The binder covers a patch where several strands of the target meet the loops that join them. Threonines and small greasy side chains lie near its middle, with glutamates toward one edge. The target is an auto-transporter adhesin head GIN domain-containing protein from Flavobacterium, and the chain used may be only one domain of it. The binder is a 63-residue minibinder, with three strands followed by helical segments.

Target sequence: MDTSNLKNKTIFLFILILMGCKREYTCKEYVLSYNYTSLQIERINENEIKNLRFFVKRNDSIINKGHLEVIEKLSKNRTLVKFKFFKVDTIYKTDTIYLNLKNASHYITGTEEVCVETTVGAPFIKVYKIDGVEFTEGEGFLKN

Starting binder: GPVFFYDRVQKILIYKLNGKIINAVPVGKSTYKDVLKQVKKYIPDEKDAKEFLKRFKEIKSKL

Folding the sequences together gives this model.
């Protein structure tokens, strides 16, 4: 059996598939849970963050939950965190993420991607609303 | 008014005007030459373009 000939045909076919899979990306009105954005929390320590849990409601049903992971302490009063969802799932624009801090409660809606046609490459910027106020990824913060 | 924001997680420098995202670049992966070309094409206000390039250089130097 001539395995070198089969390998060459397989490599060529793979190259053709890669070339044929190139297509224009369309921005989505959703974000995948494993690729969700980050935000900042005021006046909170790492132990308090470790114990926080959030949940996601869709049509009055809880469809996901998770915890927060510390990325970086930005200052004395601000800590950058990311969402770690228990389930791999889609977060839609109409979903509500609820997060209860010690001194405040917050809700997050309006999660989606926007295409920025004017960039080097094609960065897909995530946006969301915290308590009805719009932010871009990483910009949002939760008062505590 | 113009807003310049750096997303520290994705390492993306973002320019917004009147709440709309006008330009964004991945700082760690972009060269100054490429960003200069992009900014000339997509940021018409010269003062804002210069500020974006200034911030790009400052951030890039710390990576």
């Amino acid at each position: 059996m001539d395995t070198s000939n089969l390998k060459n045909k397989t490599i060529f076919l793979f190259i053709l598939i890669l070339m044929g899979c190139k297509r224009e990306y369309t921005c989505k009105e959703y974000v995948l849970s494993y690729n969700y954005t980050s935000l900042q929390i005021e006046r909170i320590n790492e132990n308090e963050i470790k114990n926080l849990r959030f949940f996601v409601k869709r049509n009055d049903s809880i469809i996901n939950k998770g915890h927060l992971e510390v990325i970086e302490k930005l200052s004395k009063n601000r800590t950058l965190v990311k969402f770690k969802f228990f389930k791999v799932d889609t977060i839609y624009k109409t979903d509500t993420i609820y997060l209860n801090l010690k001194n405040a409660s917050h809700y997050i809606t309006g999660t989606e991607e926007v295409c920025v046609e004017t960039t080097v490459g094609a960065p897909f910027i995530k946006v969301y609303k915290i308590d009805g106020v719009e932010f871009t990824e990483g910009e949002g913060f939760l008062k505590n | 008014g113009p807003v310049f924001f750096y997303d520290r997680v994705q390492k993306i420098l973002i320019y917004k005007l009147n709440g709309k995202i006008i330009n964004a670049v991945p700082v760690g992966k972009s060269t100054y030459k490429d960003v200069l070309k992009q900014v000339k094409k997509y940021i018409p206000d010269e003062k804002d373009a210069k500020e974006f390039l200034k911030r790009f250089k400052e951030i890039k130097s710390k990576l």

Every structure and outcome below was computed, not measured, so each effect is plausible but unverified.

In the starting model, binder Phe5 lay against target Gly138 and Glu139, and binder Arg8 and Lys16 formed salt bridges with target Glu72 and Glu139. Binder Ile14 and Ile21 covered target Ile125. Binder Val25, Gln38 and Tyr42 lined target Thr118 to Val120. Each variant below is compared with the baseline, meaning the best design so far.

## Variant 1: p.Val25Leu

Val25 sits on the binder's third strand, where it packed against target Val120. This substitution makes the side chain slightly larger while keeping it greasy.

The variant was expected to reduce affinity, so the baseline stayed as it was. Leu25 kept only a glancing contact with Val120. The extra bulk probably fitted this spot less well.

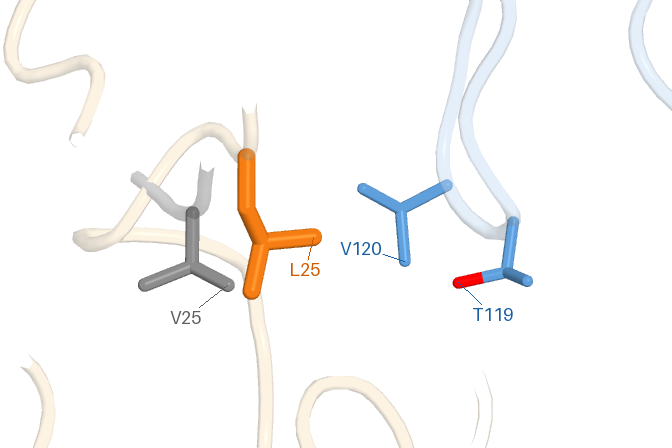
Close-up of p.Val25Leu near target Thr119 and Val120, with the old side chain in gray, the new one in orange and the target's residues in blue. Dashes in these pictures mark polar contacts in a single prediction; the discussion ignores those that don't recur across predictions.

## Variant 2: p.Gln10Lys/Lys16Thr/Ala24Ser/Tyr42Gln

Gln10, in a loop, grazed target Glu137. Lys16, on strand 2, packed on Thr136 and paired with Glu139. Ala24, on strand 3, lightly met Val116, Pro123 and Ile125, while Tyr42, on the first helix, rested on Thr118.

Together these substitutions were computed to be strongly unfavorable, and the baseline was kept. The model found no trustworthy placement for the variant, so there are no new contacts to read. Losing the positive charge opposite Glu139 may have contributed, but nothing here separates the four.

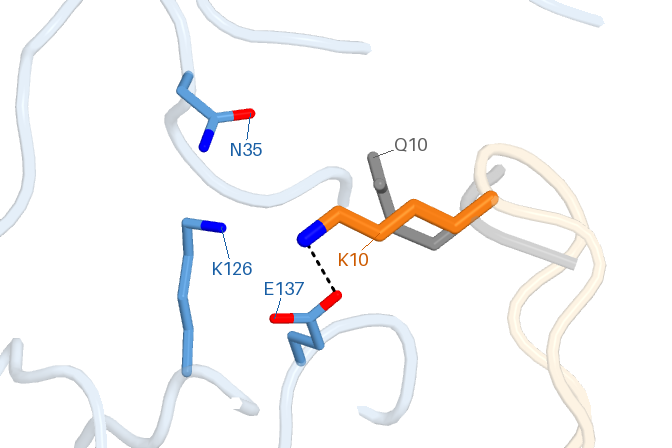
Close-up of p.Gln10Lys with target Asn35, Lys126 and Glu137.

## Variant 3: p.Pro26Arg

Pro26, near the end of strand 3, made only slight contact with target Val120. The substitution exchanges a rigid, uncharged residue for a long, positively charged one.

It was expected to enhance affinity, and Arg26 joined the baseline. The new side chain skimmed Val120, Gly121 and Ala122, while neighboring Val25 lost its packing on Val120. Contacts this light don't explain the gain. A long, water-friendly side chain may simply suit this position.

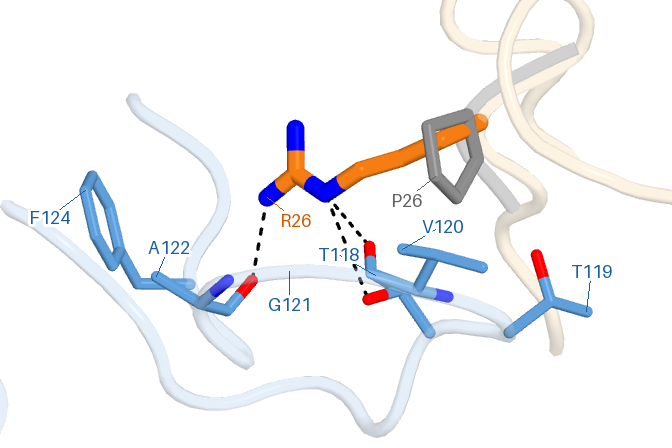
Close-up of p.Pro26Arg among target Thr118, Thr119, Val120, Gly121, Ala122 and Phe124.

## Variant 4: p.Val3Met/Val9Ile/Gln38Arg/Lys41Phe

Val3 brushed target Glu139 from strand 1, and Val9 packed on Ile71 from a loop. On the helix, Gln38 lightly touched Thr118 and Thr119, whereas Lys41 had no steady partner on the target.

A large loss of affinity was expected to result, and the baseline was unchanged. The binder could not be placed reliably, which leaves no contacts to explain the loss and no way to single out one substitution.

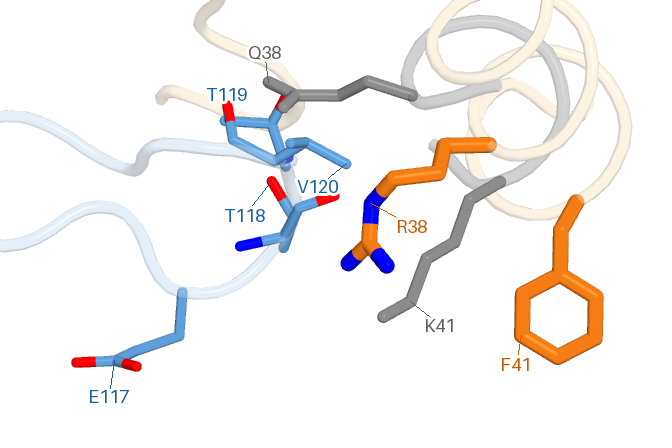
Close-up of p.Gln38Arg and p.Lys41Phe near target Glu117, Thr118, Thr119 and Val120.

## Variant 5: p.Phe5His/Arg26Trp

Phe5 lay against target Gly138 and Glu139 from strand 1. Arg26 touched Val120, Gly121 and Ala122 only lightly.

The pair was computed to be unfavorable, so neither substitution was kept. Yet the local contacts looked richer: His5 kept its packing and hydrogen-bonded to the backbone of Glu137 and Glu139, and Trp26 packed on Ala122 and Pro123. These gains don't account for the result. Exchanging a charged side chain for a large aromatic one at position 26 may have carried a cost.

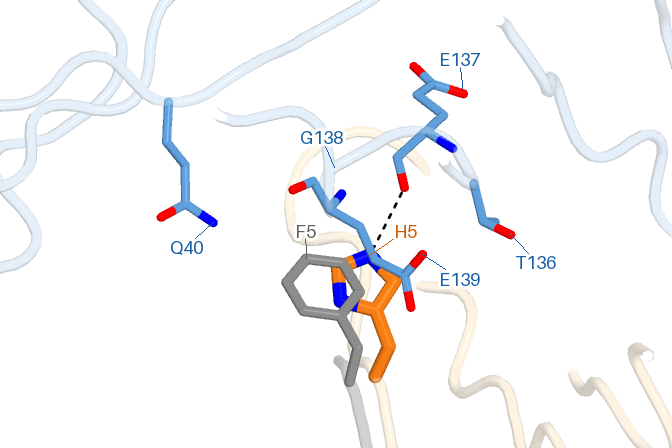
Close-up of p.Phe5His with target Gln40, Thr136, Glu137, Gly138 and Glu139.

## Variant 6: p.Phe5Lys/Arg26Met

The same two positions changed again, from the same starting contacts. This time strand 1 gained a positive charge near target Glu137 and Glu139, and position 26 lost its own.

This combination was expected to reduce affinity sharply, and the baseline stood. No dependable pose emerged. Opposite charges near position 5 were evidently not enough to rescue the pair, though which substitution did the harm is unknown.

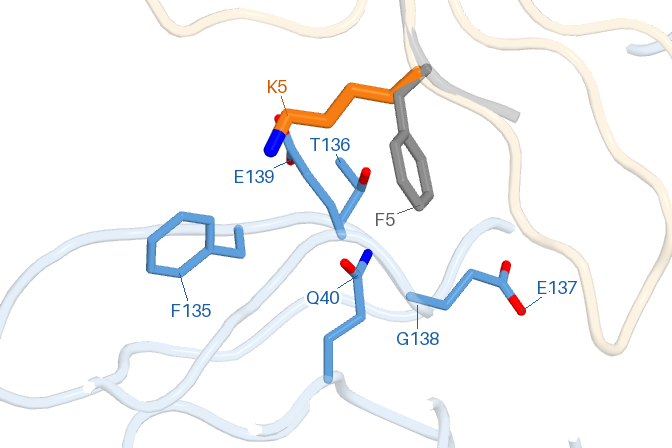
Close-up of p.Phe5Lys, laid onto the earlier design's pose, near target Gln40, Phe135, Thr136, Glu137, Gly138 and Glu139.

## Variant 7: p.Gln38Tyr/Tyr42His

Both residues sit on the first helix. Gln38 lightly touched target Thr118 and Thr119, and Tyr42 grazed Glu117.

Affinity was expected to fall, and the baseline remained. Tyr38 did gain packing on Glu117, Thr118 and Thr119, plus a hydrogen bond to the backbone of Glu117. His42 still only grazed Glu117, and Val9 lost its packing on Ile71. The contacts offer no clear reason for the net loss.

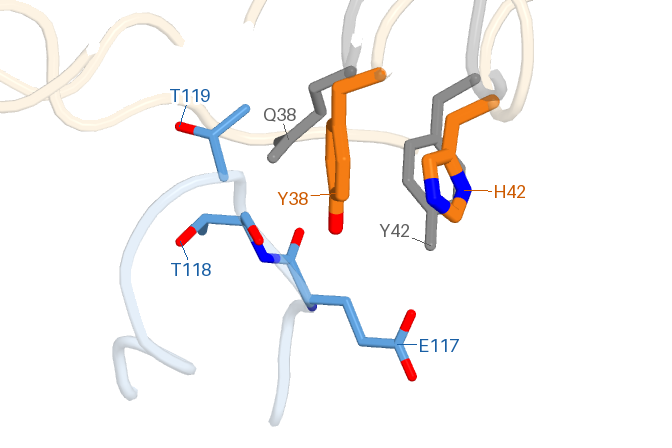
Close-up of p.Gln38Tyr and p.Tyr42His beside target Glu117, Thr118 and Thr119.

## Variant 8: p.Ala24Val/Arg26Leu

Ala24 packed on target Ile125, while Arg26 lightly met Val120, Gly121 and Ala122. Both substitutions put greasier side chains on strand 3.

The model computed the pair to be unfavorable, and it was dropped. Val24 packed on Val116 instead of Ile125, and Leu26 settled on Gly121 and Ala122. More greasy contact at position 26 again failed to help, possibly because the charge was lost.

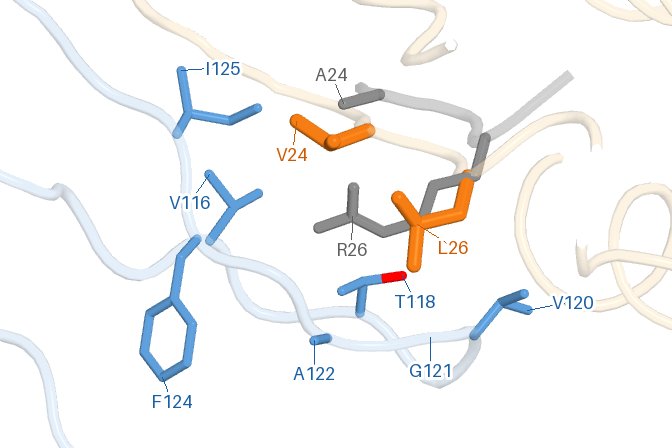
Close-up of p.Ala24Val and p.Arg26Leu with target Val116, Thr118, Val120, Gly121, Ala122, Phe124 and Ile125.

## Variant 9: p.Val3Ala/Phe5Thr/Asn23Leu/Ala24Gly

Val3 brushed target Glu139, and Phe5 packed on Gly138 and Glu139. On strand 3, Asn23 had no steady contact, and Ala24 packed on Ile125.

The set was computed to be favorable, and all four substitutions entered the baseline. Thr5 kept the packing and added a hydrogen bond to Glu139; its small polar side chain probably suits that glutamate. Leu23 packed on Thr118, and Gly24 paired backbone to backbone with Val120. Ala3 had no steady contact. Credit for the gain can't be divided among the four.

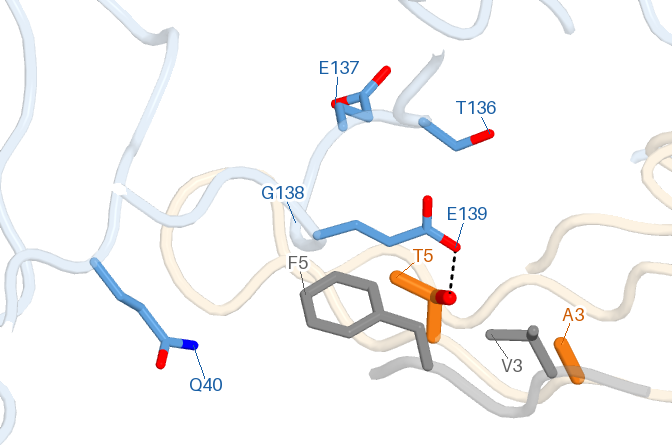
Close-up of p.Phe5Thr and p.Val3Ala near target Gln40, Thr136, Glu137, Gly138 and Glu139.

## Variant 10: p.Thr5Arg/Ile21Asn/Leu23Gln/Gly24Thr

Thr5 held target Glu139 by packing and a hydrogen bond, and also packed on Gly138. Ile21 was buried against Val116, Ile125 and Thr136. Leu23 packed on Thr118, and Gly24 paired with the backbone of Val120.

A severe drop in affinity was expected, and the baseline was retained. The model could not settle on a pose. Placing polar asparagine beside Val116 and Ile125 is a likely contributor, though it was not tested alone.

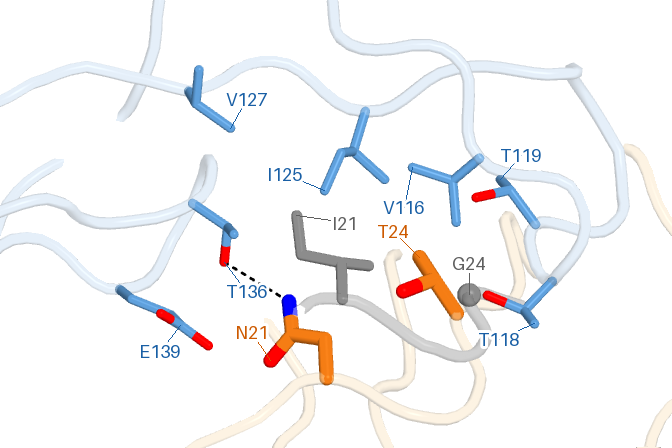
Close-up of p.Gly24Thr and p.Ile21Asn with target Val116, Thr118, Thr119, Ile125, Val127, Thr136 and Glu139.

## Variant 11: p.Lys16Ser/Leu23Tyr/Val25Ile/Tyr42Ser

Lys16 hydrogen-bonded to target Thr136 and formed a salt bridge with Glu139. Leu23 and Tyr42 both packed on Thr118, and Val25 packed on Val120.

These substitutions were computed to be highly unfavorable together, and none was adopted. Again no reliable pose was found. Serine cannot replace lysine's charge opposite Glu139, which may be part of the problem.

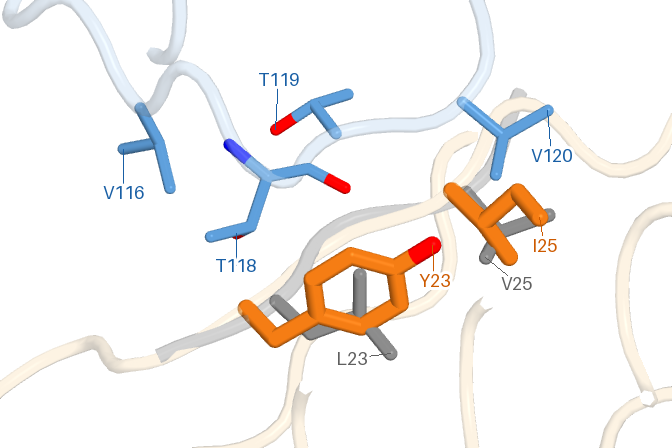
Close-up of p.Leu23Tyr and p.Val25Ile, laid onto the earlier design's pose, near target Val116, Thr118, Thr119 and Val120.

## Variant 12: p.Leu23Arg

Here Leu23 changed alone. It had packed on target Thr118, with Glu117 next in the chain.

The substitution was expected to reduce affinity greatly, and Leu23 stayed in the baseline. Arg23 did find partners: a salt bridge with Glu117, a hydrogen bond to the backbone of Thr118, and packing on both. But the whole binder shifted. Thr5 lost its packing on Glu139, and Asp7 lost its packing on Glu137 and Gly138. Accommodating the larger, charged side chain probably cost more than its new contacts returned.

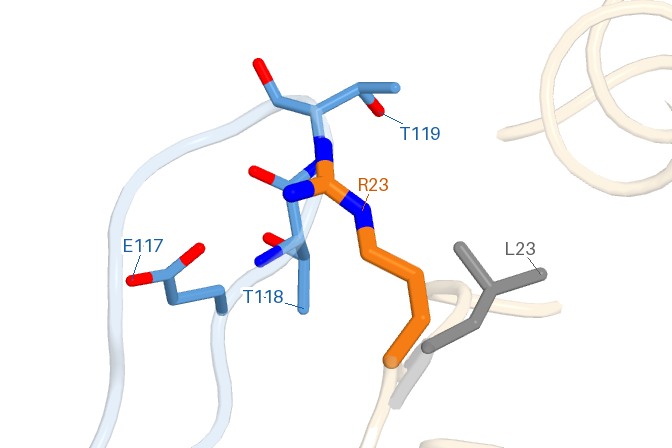
Close-up of p.Leu23Arg with target Glu117, Thr118 and Thr119, the old binder laid onto the new pose.

## Variant 13: p.Thr5Tyr/Asp7Asn/Gln10Arg/Arg26Asp

Thr5 contacted target Gly138 and Glu139. Asp7 hydrogen-bonded to the backbone of Gly138 despite lying close to like-charged Glu137. Gln10 grazed Tyr36 and Glu137, and Arg26 hydrogen-bonded to the backbone of Ala122 and Phe124.

The outcome was computed to be very unfavorable, leaving the baseline intact. Tyr5 kept Glu139 but lost Gly138, and Asn7 hydrogen-bonded to Glu137. Asp26 lost the bonds to Ala122 and Phe124. Arg10 gained a salt bridge with Glu137 but also came near Lys126, where like charges may repel.

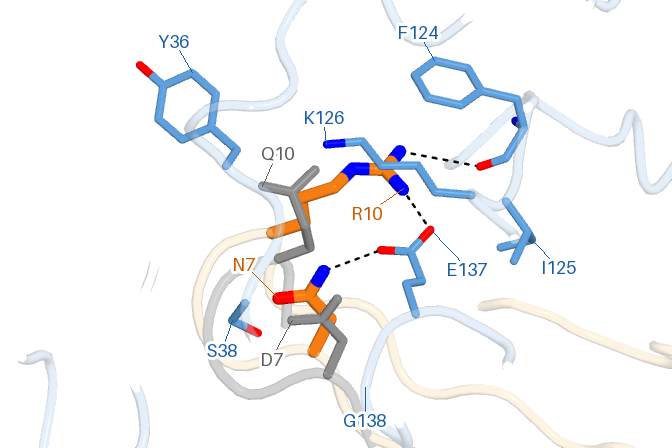
Close-up of p.Gln10Arg and p.Asp7Asn among target Tyr36, Ser38, Phe124, Ile125, Lys126, Glu137 and Gly138.

## Variant 14: p.Ile12His/Gly24Ser

Ile12, on strand 2, packed on target Ile125 and Glu137. Gly24 offered only its backbone pairing with Val120.

Affinity was expected to be enhanced, and both substitutions were carried forward. His12 kept its packing and gained a hydrogen bond to Glu137, a sensible match for a polar ring. Ser24 kept the backbone pairing and packed on Thr119 and Ile125. Asp7 also gained hydrogen bonds to Thr37 and Ser38. How much each substitution contributed is unresolved.

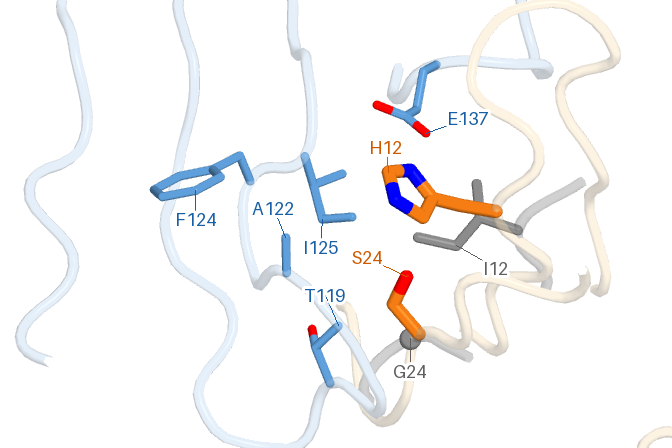
Close-up of p.Gly24Ser and p.Ile12His with target Thr119, Ala122, Phe124, Ile125 and Glu137.

## Variant 15: p.Gln10Tyr

In the new baseline, Gln10 hydrogen-bonded to the backbone of target Asn35 and Tyr36 and to Lys126, and it packed on Lys126 and Glu137.

This single substitution was computed to be strongly unfavorable, and Gln10 was retained. Tyr10 packed on Tyr36 but made none of those hydrogen bonds, and Asp7 lost its bonds to Thr37 and Ser38. The bulky aromatic ring probably suits this polar corner poorly.

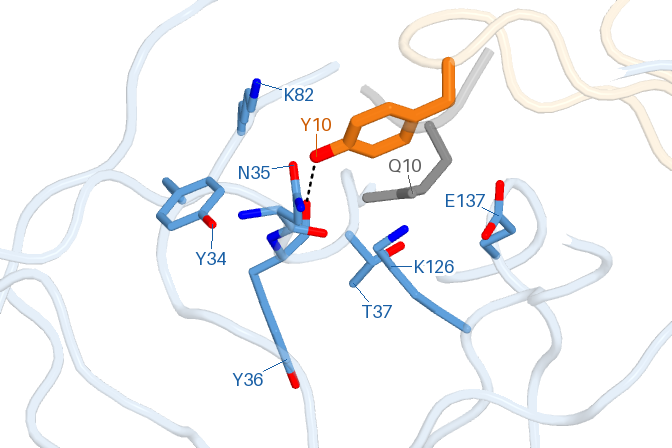
Close-up of p.Gln10Tyr near target Tyr34, Asn35, Tyr36, Thr37, Lys82, Lys126 and Glu137.

## Variant 16: p.Tyr42Asp

Tyr42, on the first helix, packed on target Thr118. Aspartate is much smaller and negatively charged.

The substitution was expected to enhance affinity, and Asp42 entered the baseline. It still packed on Thr118. Elsewhere, His12 reached Ala122, Leu23 reached Thr119, and Ser24 added a backbone pairing with Thr118. The local contact barely explains the gain; a compact, charged side chain may suit this edge better than a large ring.

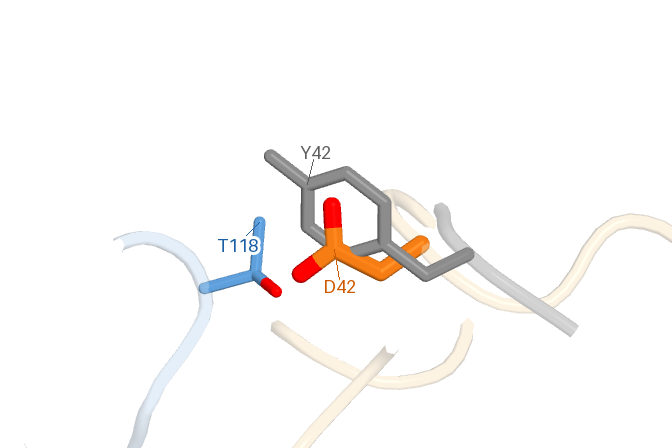
Close-up of p.Tyr42Asp against target Thr118.

## The best design

Variant 16 was the overall best, and its predicted affinity was far better than the starting design's. It carries p.Val3Ala/Phe5Thr/Ile12His/Asn23Leu/Ala24Ser/Pro26Arg/Tyr42Asp.

Final binder: GPAFTYDRVQKHLIYKLNGKIILSVRVGKSTYKDVLKQVKKDIPDEKDAKEFLKRFKEIKSKL

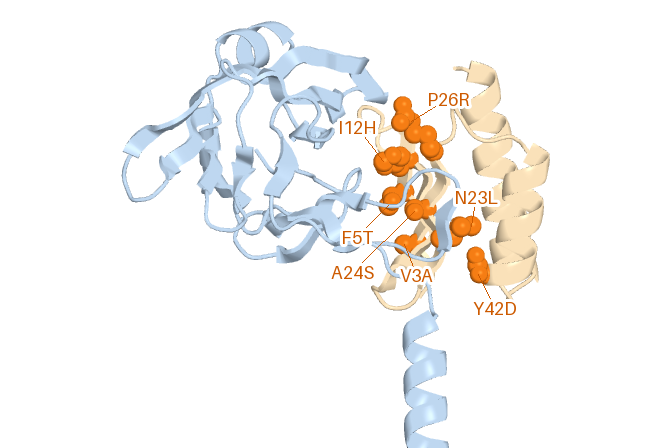
The whole final complex, with the target in pale blue, the binder in pale orange and the side chains that differ from the start as orange spheres.

## What this target wants from a binder

The predictions favor a small polar side chain at binder position 5, beside target Gly138 and Glu139. Threonine arrived in a favorable group, whereas histidine, lysine, arginine and tyrosine all came in unfavorable ones. Nearby, Lys16 is worth keeping for its salt bridge with Glu139, and His12 for its hydrogen bond to Glu137, though neither was tested alone.

The clearest polar requirement is Gln10, which reaches target Asn35, Tyr36 and Lys126: tyrosine failed there by itself. Asp7 appears useful for its hydrogen bonds to Thr37 and Ser38, even with Glu137 close by.

Along strand 3, the predictions favor greasy side chains of the right size. Ile21 covers Val116 and Ile125, Val25 was better than leucine against Val120, and Leu23 was much better than arginine near Thr118. Position 24 seems to want something small: glycine and then serine came in favorable groups, although serine had also appeared in an early unfavorable one.

At position 26, arginine beat proline directly, and its greasy or acidic replacements came only in unfavorable groups. On the helix, Asp42 beat tyrosine directly, and keeping Gln38 looks safest. The main things to avoid are bulk in the polar corner around Gln10, charge at position 23, and judging a substitution by its new contacts alone, since several variants gained contacts yet were predicted to bind less well.